An arginine on one helix of Iap-2, an Alphabaculovirus protein, offers a binder both a long side chain to lean on and a backbone to hydrogen bond with. Our starting point is a 64-residue minibinder that uses both.

Target sequence: MDCVIKADLAPPYHFLDNRLITFYHVNLSRDLCQKLAKAGIYYNVKTSTYCCNFCTFTMLKVDMRSIRSHSFSLCPRSLHLLRQSEYLRRDSFRQYKKAKSYFKNSLDLLAQNGFYYYGVKTEVRCAYCLLVIVKFNFNDNLADIHRINSIDCIFVNDHDQSIPSAPTLIDIDKSNYSEEDGNDRNDLVVTNKNNTNEDDSLCKICFDQSRQVCFMPCRHVMTCKICAARCKRCCLCRAKIVERFEVYLQ

Starting binder: MREVINEKGEKFLEPSTPEMVAFMLYLEAGLDLKKFKKLSKEEQEKIVEKYREERRKKYKLIKR

The two are predicted to dock like this:
Amino acid sequence: MDCVIKADLAPPYHFLDNRLITFYHVNLSRDLCQKLAKAGIYYNVKTSTYCCNFCTFTMLKVDMRSIRSHSFSLCPRSLHLLRQSEYLRRDSFRQYKKAKSYFKNSLDLLAQNGFYYYGVKTEVRCAYCLLVIVKFNFNDNLADIHRINSIDCIFVNDHDQSIPSAPTLIDIDKSNYSEEDGNDRNDLVVTNKNNTNEDDSLCKICFDQSRQVCFMPCRHVMTCKICAARCKRCCLCRAKIVERFEVYLQ
Amino acid sequence: MREVINEKGEKFLEPSTPEMVAFMLYLEAGLDLKKFKKLSKEEQEKIVEKYREERRKKYKLIKR
Repeated sequence: MDCVIKADLAPPYHFLDNRLITFYHVNLSRDLCQKLAKAGIYYNVKTSTYCCNFCTFTMLKVDMRSIRSHSFSLCPRSLHLLRQSEYLRRDSFRQYKKAKSYFKNSLDLLAQNGFYYYGVKTEVRCAYCLLVIVKFNFNDNLADIHRINSIDCIFVNDHDQSIPSAPTLIDIDKSNYSEEDGNDRNDLVVTNKNNTNEDDSLCKICFDQSRQVCFMPCRHVMTCKICAARCKRCCLCRAKIVERFEVYLQ
Repeated sequence: MREVINEKGEKFLEPSTPEMVAFMLYLEAGLDLKKFKKLSKEEQEKIVEKYREERRKKYKLIKR
């Protein structure tokens, strides 16, 4: 066995082949090795744990619930795969018994528009812009909700090329390759995450809860859902509120 | 395992033993590991050398 210290200093686990060979030391099926490696996971002989190269995910033994949770997490590798595969987004609704039933008539539309299920109540999240729709109803206009709250999302602008800055250094042209350190990826992930605290993210009425409601037709997000229920007019522009959509950005 | 580089200077791991080579061929191409173990040592060496010849087209060993 080669020295673990030398292995830690040498190969970038950003490459699939470098992740795959690590499974030589464990007794896993071919399909499982390929599934784990594609998900960004390798076996760390030094710690005897399965690790993701792209986030802090670990597990001591292969656990299918842990793998599912990682597959639909905010891990940059998981999001990359979800962006590229309508099938994976559609499959996310089938991985959970309650979601399969609840979304039976809408999962195809949601997946086609970039959304997937991640195991939380009735929430769906876009794999690109991270918009979360808390409760999607079959009469809702998904395209309008998505465009109004995420105008630059690739799934809103499907006839335009993806915005190059969003796929960053790890786009398809680089074959899932990440040259940069986890710190740079963490910075990019933080930029992609819903860090709204610095953007004055509190409800303008109560200043206690986050902003959670998009008013229509004015398209302003100013209030939490409790305060939104009491508003007849937008507190910013005073336009009459016709509809309210519960939203948030991750 | 041992380290190699591609033409861009990127590091990769290379299997160092015939058993590791067979494992990678199992993962990549579906090589039957039971049949591989039953092959003669000469036949195993042919398979391993073919694999390494293909890899030498893409990678070079890093000298100490």

That arginine is the target's Arg30, held by Tyr26 and Leu27 of the binder's first helix. Along the same helix, binder Phe23 meets the target's own Phe23 and Tyr24, and binder Met24 meets target Ile21. The binder's second strand lies across target Phe15 and Asn18, while its Glu28 sits near the like-charged target Asp17. All structures and binding effects here are predictions, plausible but unmeasured. Each round makes substitutions in the binder and compares the result with the working design, the best so far.

Round 1 puts valine in place of Lys11, isoleucine in place of Phe23 and glutamate in place of Lys34. The variant scores below the starting design, which is kept. No reliable binding arrangement emerges, so only the old contacts can guide us. Binder Lys11 makes a backbone hydrogen bond to target Asn18, and Lys34 has no regular partner. Removing the binder's ring from target Phe23 and Tyr24 is a possible cause.

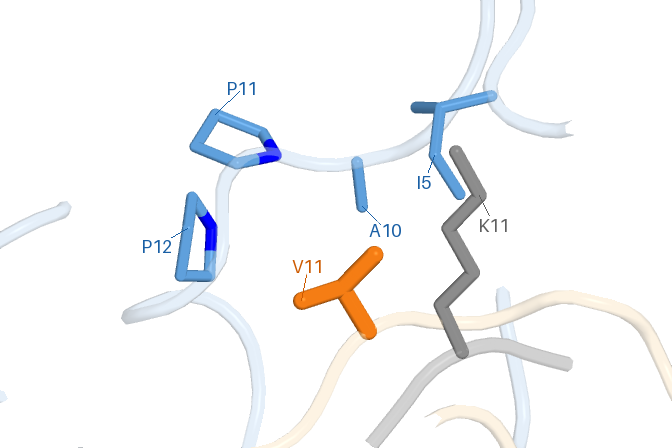
Valine (orange) in place of binder Lys11 (gray), with target Ile5, Ala10, Pro11 and Pro12 in blue. Here and below, any dashes link polar atoms that lie close in one sampled model; only those that persist from model to model count as bonds in the text.

Round 2 tests valine in place of Lys11 alone. This is predicted to improve binding, and the variant becomes the working design. The binder resettles, keeping the backbone bond to target Asn18 while valine gains contact with target Pro12. A compact nonpolar side chain probably suits the proline ring, and valine also favors strands. Round 1's loss therefore seems to involve its other substitutions.

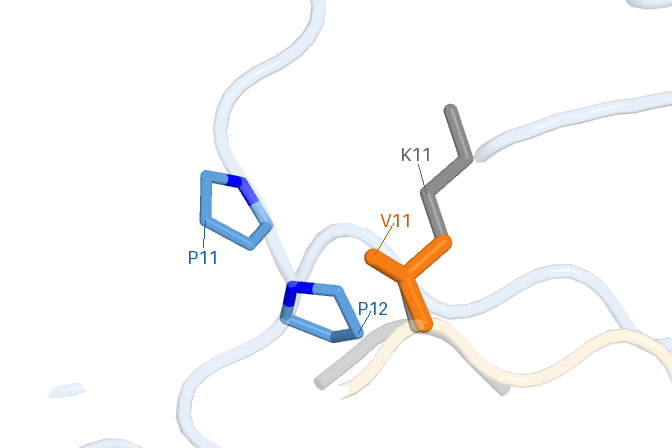
Valine in place of Lys11 near target Pro11 and Pro12, with the old binder laid onto the new pose.

Round 3 brings tyrosine in place of Val11, and isoleucine in place of both Met24 and Tyr59. It scores far below the working design and is dropped. The tyrosine spreads over target residues 9 to 12 but loses the backbone bond to Asn18 as the binder moves. Of target Asp17, Leu20 and Ile21, binder position 24 retains only Ile21, and position 59 gives up its hydrogen bond to Asp17. Any of these losses could matter.

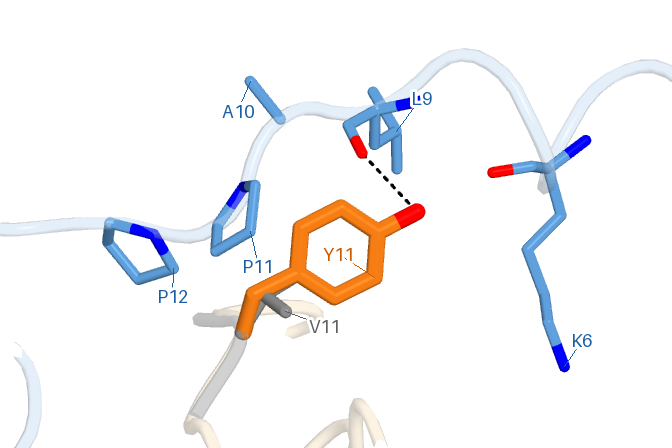
Tyrosine in place of Val11 near target Leu9, Ala10, Pro11 and Pro12, with the old binder laid onto the new pose.

In round 4, tyrosine in place of Phe23, aspartate in place of Arg55 and leucine in place of Lys58 are predicted to impair binding greatly, and none is kept. The variant cannot be placed with confidence. Binder Arg55 forms a salt bridge with target Asp17, so an acid there could turn attraction into repulsion. The binder's aromatic contact with target Tyr24 may also suffer, whereas Lys58 has no lasting contact to lose.

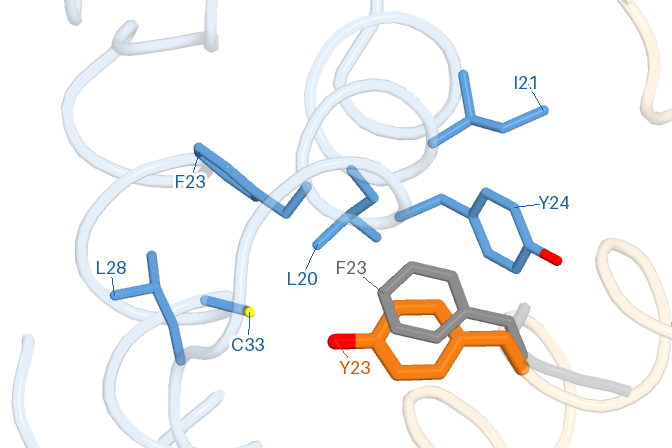
Tyrosine in place of binder Phe23, laid onto the earlier pose, near target Leu20, Ile21, Phe23 and Tyr24.

Round 5 combines arginine in place of Phe12, serine in place of Glu19 and valine in place of Glu28. It scores about level with the working design, which stays. The arginine keeps contact with target Phe15 and forms a salt bridge to Asp17, the serine rests against target Tyr24, and the valine removes a like charge near Asp17. However, the binder shifts, its Val11 leaving target Pro12 and Asn18 and its Leu13 leaving Ile21. Gains and losses may cancel.

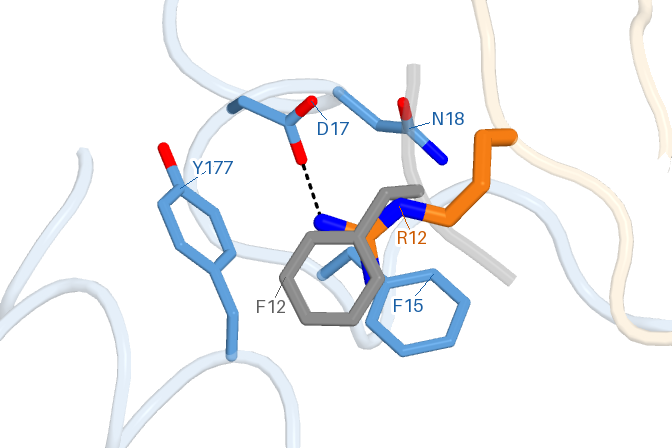
Arginine in place of Phe12, with target Phe15, Asp17, Asn18 and Tyr177.

With isoleucine in place of Glu3, glutamine in place of Gly30 and histidine in place of Lys60, round 6 scores below the working design and is set aside. Binder positions 3 and 30 lose faint contacts with target Pro11 and Arg30, and position 60 remains unengaged. Binder Glu10 gains a salt bridge to target Arg185, but Leu27 loses its backbone bond to target Arg30. Perhaps glycine's flexibility helps the end of the helix sit properly.

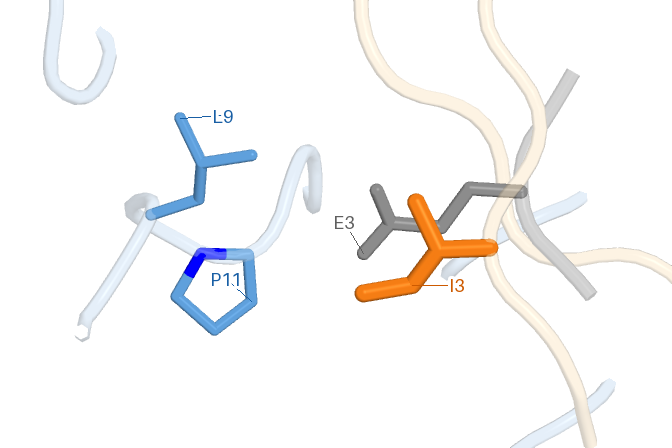
Isoleucine in place of Glu3, with target Leu9 and Pro11.

Round 7 tries tyrosine in place of Glu10, lysine in place of Leu13 and leucine in place of Ala29. A large impairment of binding is predicted, so the working design stands. In the altered pose, the tyrosine touches target Ala10 as well as Phe15, and position 29 still just grazes target Arg30. The lysine keeps the backbone bond to target Asn18 and reaches Tyr13, but leaves Ile21. Losing that nonpolar pairing is a reasonable suspect.

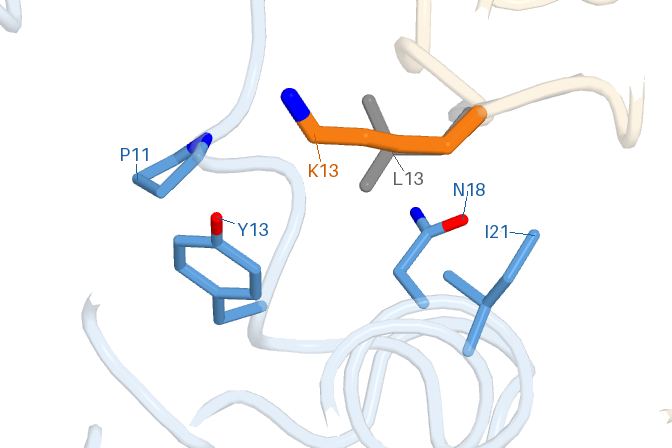
Lysine in place of Leu13, with target Pro11, Tyr13, Asn18 and Ile21.

Round 8 uses serine in place of Glu10, lysine in place of Leu13 and arginine in place of Glu28. This variant scores far below the working design and is discarded, with no dependable pose to inspect. Arginine might complement target Asp17, but target Arg30 is also nearby, and serine offers target Phe15 little surface. Lysine at binder position 13 now features in two large losses, although neither isolates it.

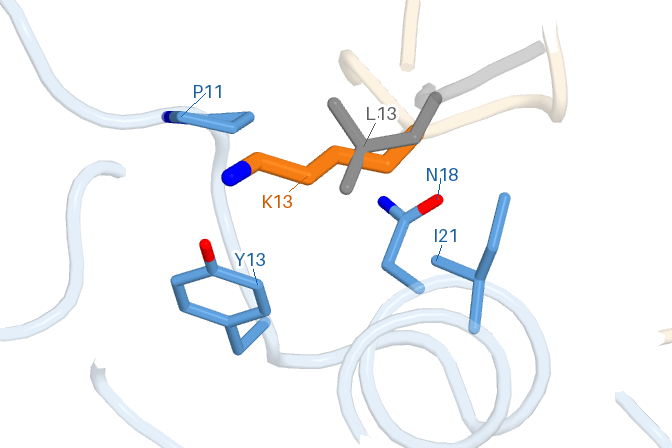
Lysine in place of Leu13, laid onto the earlier pose, near target Tyr13, Asn18 and Ile21.

Round 9 takes serine in place of Glu19, valine in place of Glu28 and phenylalanine in place of Leu61. Binding is predicted to improve, and all three enter the working design. As the binder adjusts, the serine sits against target Tyr24, which the glutamate only brushed. The valine lightly touches target Leu20 and Arg30, and the phenylalanine finds no stable partner. Relief of repulsion from target Asp17 is an appealing explanation, but the credit belongs to the set.

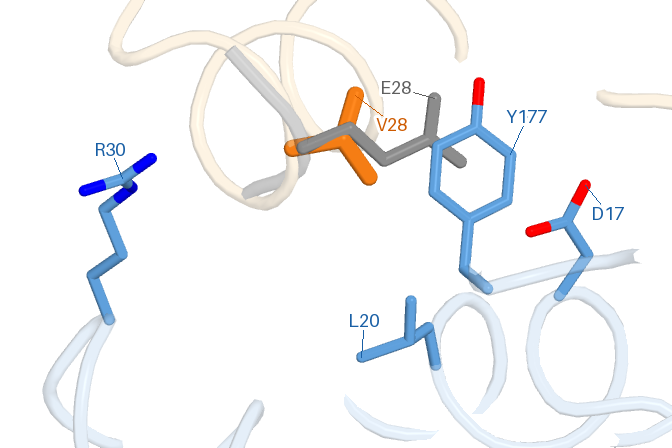
Valine in place of Glu28, with target Asp17, Leu20, Arg30 and Tyr177.

Round 10 has arginine in place of Phe12, serine in place of Thr17 and glutamate in place of Lys50. Predicted binding is essentially unchanged, and nothing is carried forward. The binder moves somewhat, but arginine lies against target Phe15 as phenylalanine did, and the other two positions stay clear of the target.

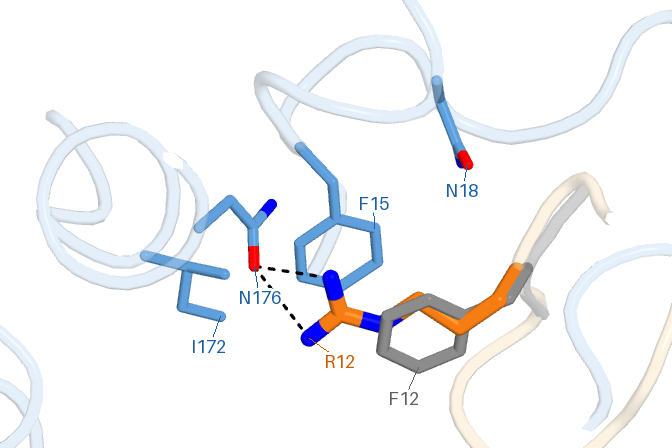
Arginine in place of Phe12 near target Phe15, Asn18, Ile172 and Asn176, with the old binder laid onto the new pose.

Round 11 isolates arginine in place of Phe12, which scores below the working design and is not adopted. The binder repositions, and the arginine keeps target Phe15 while adding a salt bridge to Asp17. The contacts do not explain the loss. An exposed salt bridge can be worth little, since both charges must give up some water to form it.

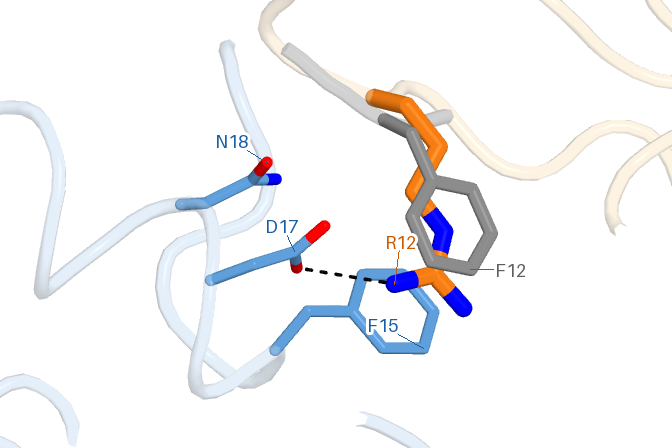
Arginine in place of Phe12, with target Phe15, Asp17 and Asn18.

In round 12 we see arginine in place of Phe12, serine in place of Thr17 and glutamate in place of Tyr59. The combination is predicted to impair binding and is dropped. The arginine stays on target Phe15 as the binder shifts, and the serine has no partner. Binder Tyr59 donated a hydrogen bond to target Asp17 and also bonded with Ser178, and glutamate engages neither. Round 10 shares the first two substitutions without a loss, which casts suspicion on this new acid.

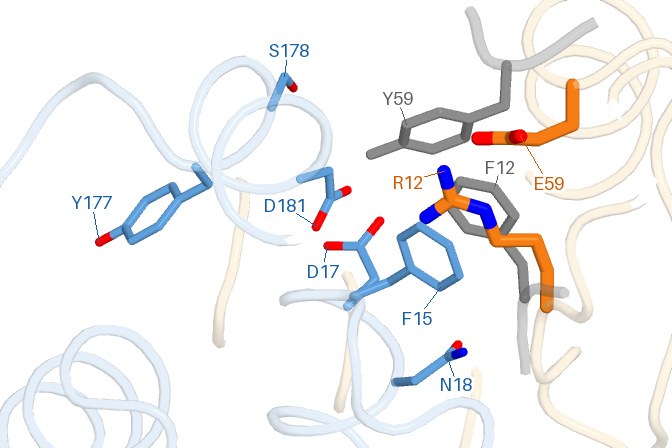
Arginine in place of Phe12 and glutamate in place of Tyr59, with target Phe15, Asp17, Tyr177 and Ser178.

Round 13 introduces leucine in place of Glu3, serine in place of Glu10 and glutamate in place of Phe12. It scores far below the working design, which remains. Binder positions 10 and 12 both release target Phe15, and the binder moves so that Leu3 meets target Phe245 and Ile5 meets Val247 and Tyr248. Meanwhile binder Val11, Pro15 and Arg55 lose target Asn18, Ile21 and Asp17, respectively. The new contacts apparently cannot replace the old.

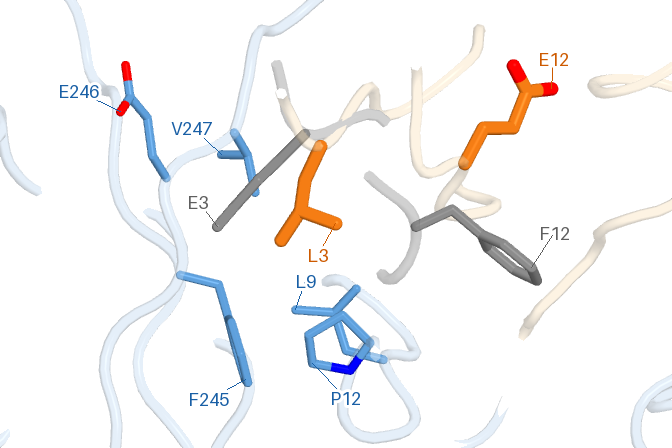
Leucine in place of Glu3 and glutamate in place of Phe12 near target Pro12, Phe245 and Val247, with the old binder laid onto the new pose.

Round 14 joins arginine in place of Phe12 with aspartate in place of Ser16 and serine in place of Thr17. The variant scores above the working design and replaces it. The arginine lies against target Phe15, the serine skims Tyr24, and the aspartate has no consistent contact. Binder Leu13 gains target Tyr13 and Met20 gains Ile21, though binder Met24 leaves Asp17. Since arginine alone scores lower, the benefit seems to depend on the accompanying loop substitutions, perhaps through better seating of the helix.

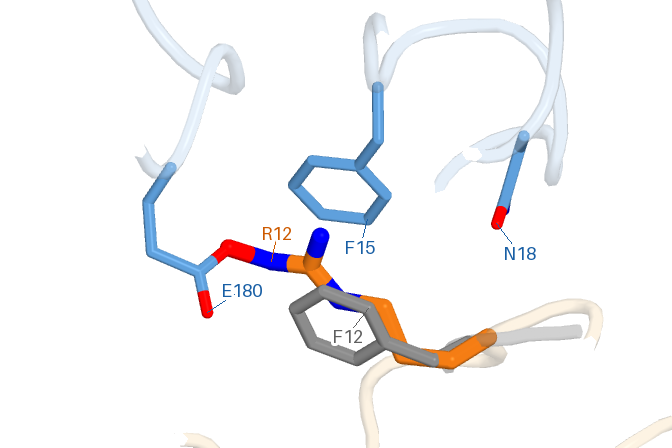
Arginine in place of Phe12, with target Phe15, Asn18 and Glu180.

For round 15, the substitutions are asparagine in place of Gly9, histidine in place of Arg12 and tyrosine in place of Phe23. They are predicted to impair binding severely and are not kept. Position 9 remains unengaged, histidine retains target Phe15, and binder Met24 regains target Asp17. The tyrosine keeps both aromatic partners and adds a hydrogen bond to the backbone of target Phe23. These contacts leave the loss unexplained, though burying a hydroxyl or replacing a flexible glycine can be costly.

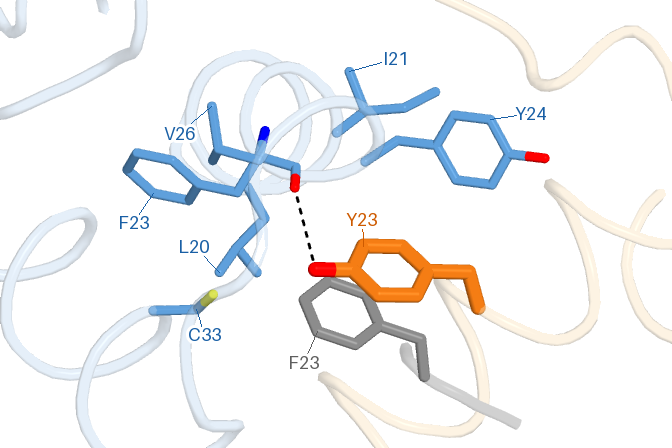
Tyrosine in place of binder Phe23, with target Leu20, Ile21, Phe23, Tyr24 and Val26.

Round 16 sets tyrosine in place of Leu27, aspartate in place of Glu54 and phenylalanine in place of Tyr59. It too scores far below the working design and is dropped. The larger residue at 27 adds contacts with target Ser29 and the Leu28 backbone, but the binder is displaced. Its Phe23 gains target Ile21, while positions 26 and 27 each lose a hydrogen bond to target Arg30. Phe59, lacking a hydroxyl, cannot bond to target Asp17, and position 54 stays uninvolved. Crowding and lost hydrogen bonds may both contribute.

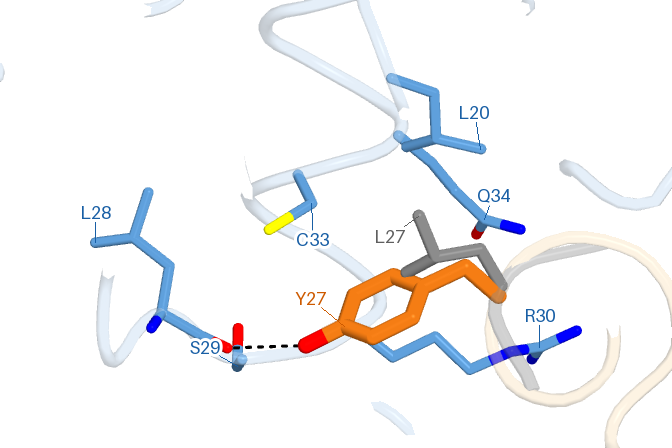
Tyrosine in place of Leu27 near target Leu20, Ser29, Arg30 and Cys33, with the old binder laid onto the new pose.

Round 17 tests threonine in place of Arg12, proline in place of Ala29 and tyrosine in place of Arg55. Predicted binding is greatly impaired, and the working design holds. Without a trustworthy pose, we can only infer causes. Threonine offers target Phe15 less surface, proline may distort the helix beside target Arg30, and tyrosine cannot form the salt bridge to target Asp17.

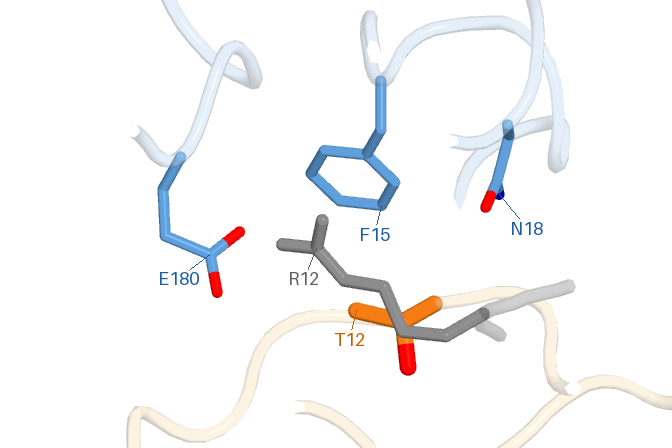
Threonine in place of Arg12, laid onto the earlier pose, near target Phe15, Asn18 and Glu180.

Round 18 puts methionine in place of Arg12, alone. It scores below the working design, so arginine stays. Methionine also lies against target Phe15, and a shift in position returns binder Met24 to target Asp17. The contacts give no clear reason, although arginine's charge may suit an aromatic ring with acidic neighbors in this version of the binder.

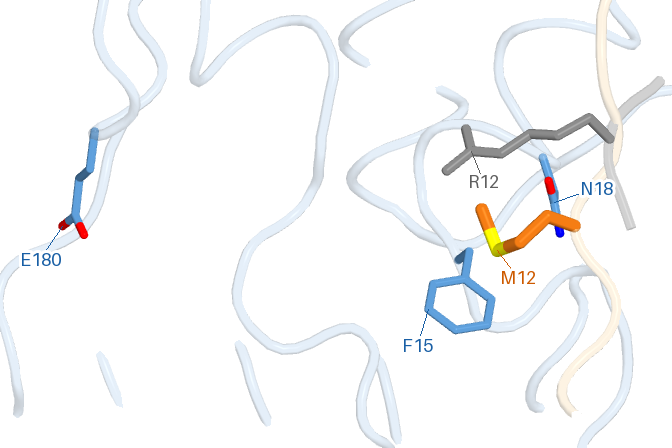
Methionine in place of Arg12, with target Phe15, Asn18 and Glu180.

The best design is the one from round 14, which scores far above the start and has a confidently predicted interface. It carries Val11, Arg12, Asp16, Ser17, Ser19, Val28 and Phe61.

Final binder: MREVINEKGEVRLEPDSPSMVAFMLYLVAGLDLKKFKKLSKEEQEKIVEKYREERRKKYKFIKR

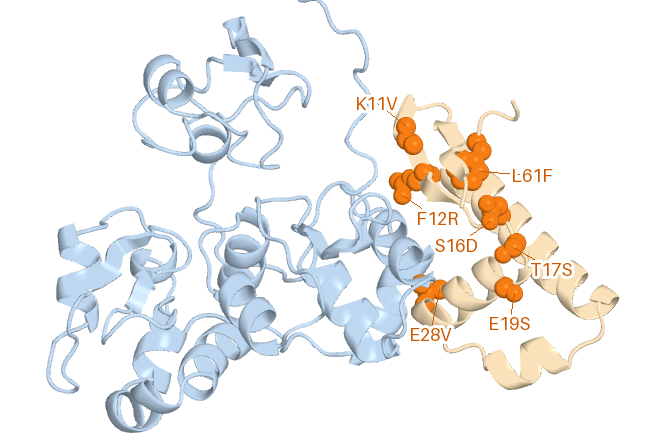
The whole final complex, with the target pale blue, the binder pale orange and the side chains that differ from the start as orange spheres.

What does this target want? Along the binder's strand, the predictions favor compact, nonpolar valine at 11 against target Pro12 and leucine at 13 against Ile21, both with backbone bonds to target Asn18. Target Phe15 is covered by binder Glu10 and a large side chain at 12, where arginine is favored only in combination, here with binder Asp16 and Ser17.

On the first helix, the favored designs keep binder Met20, Phe23 and Met24 over the nonpolar surface of target Leu20, Ile21, Phe23 and Tyr24, with binder Tyr26 and Leu27 holding target Arg30. Around target Asp17 they have a positive charge at binder position 55, a hydrogen bond donor at 59 and a neutral residue at 28.

The predictions argue against acids facing target Asp17, lysine at binder position 13, tyrosine at 11, 23 or 27, and proline at 29, although these warnings come from combined substitutions. They also discourage adding contacts at the expense of the backbone hydrogen bonds to target Asn18 and Arg30.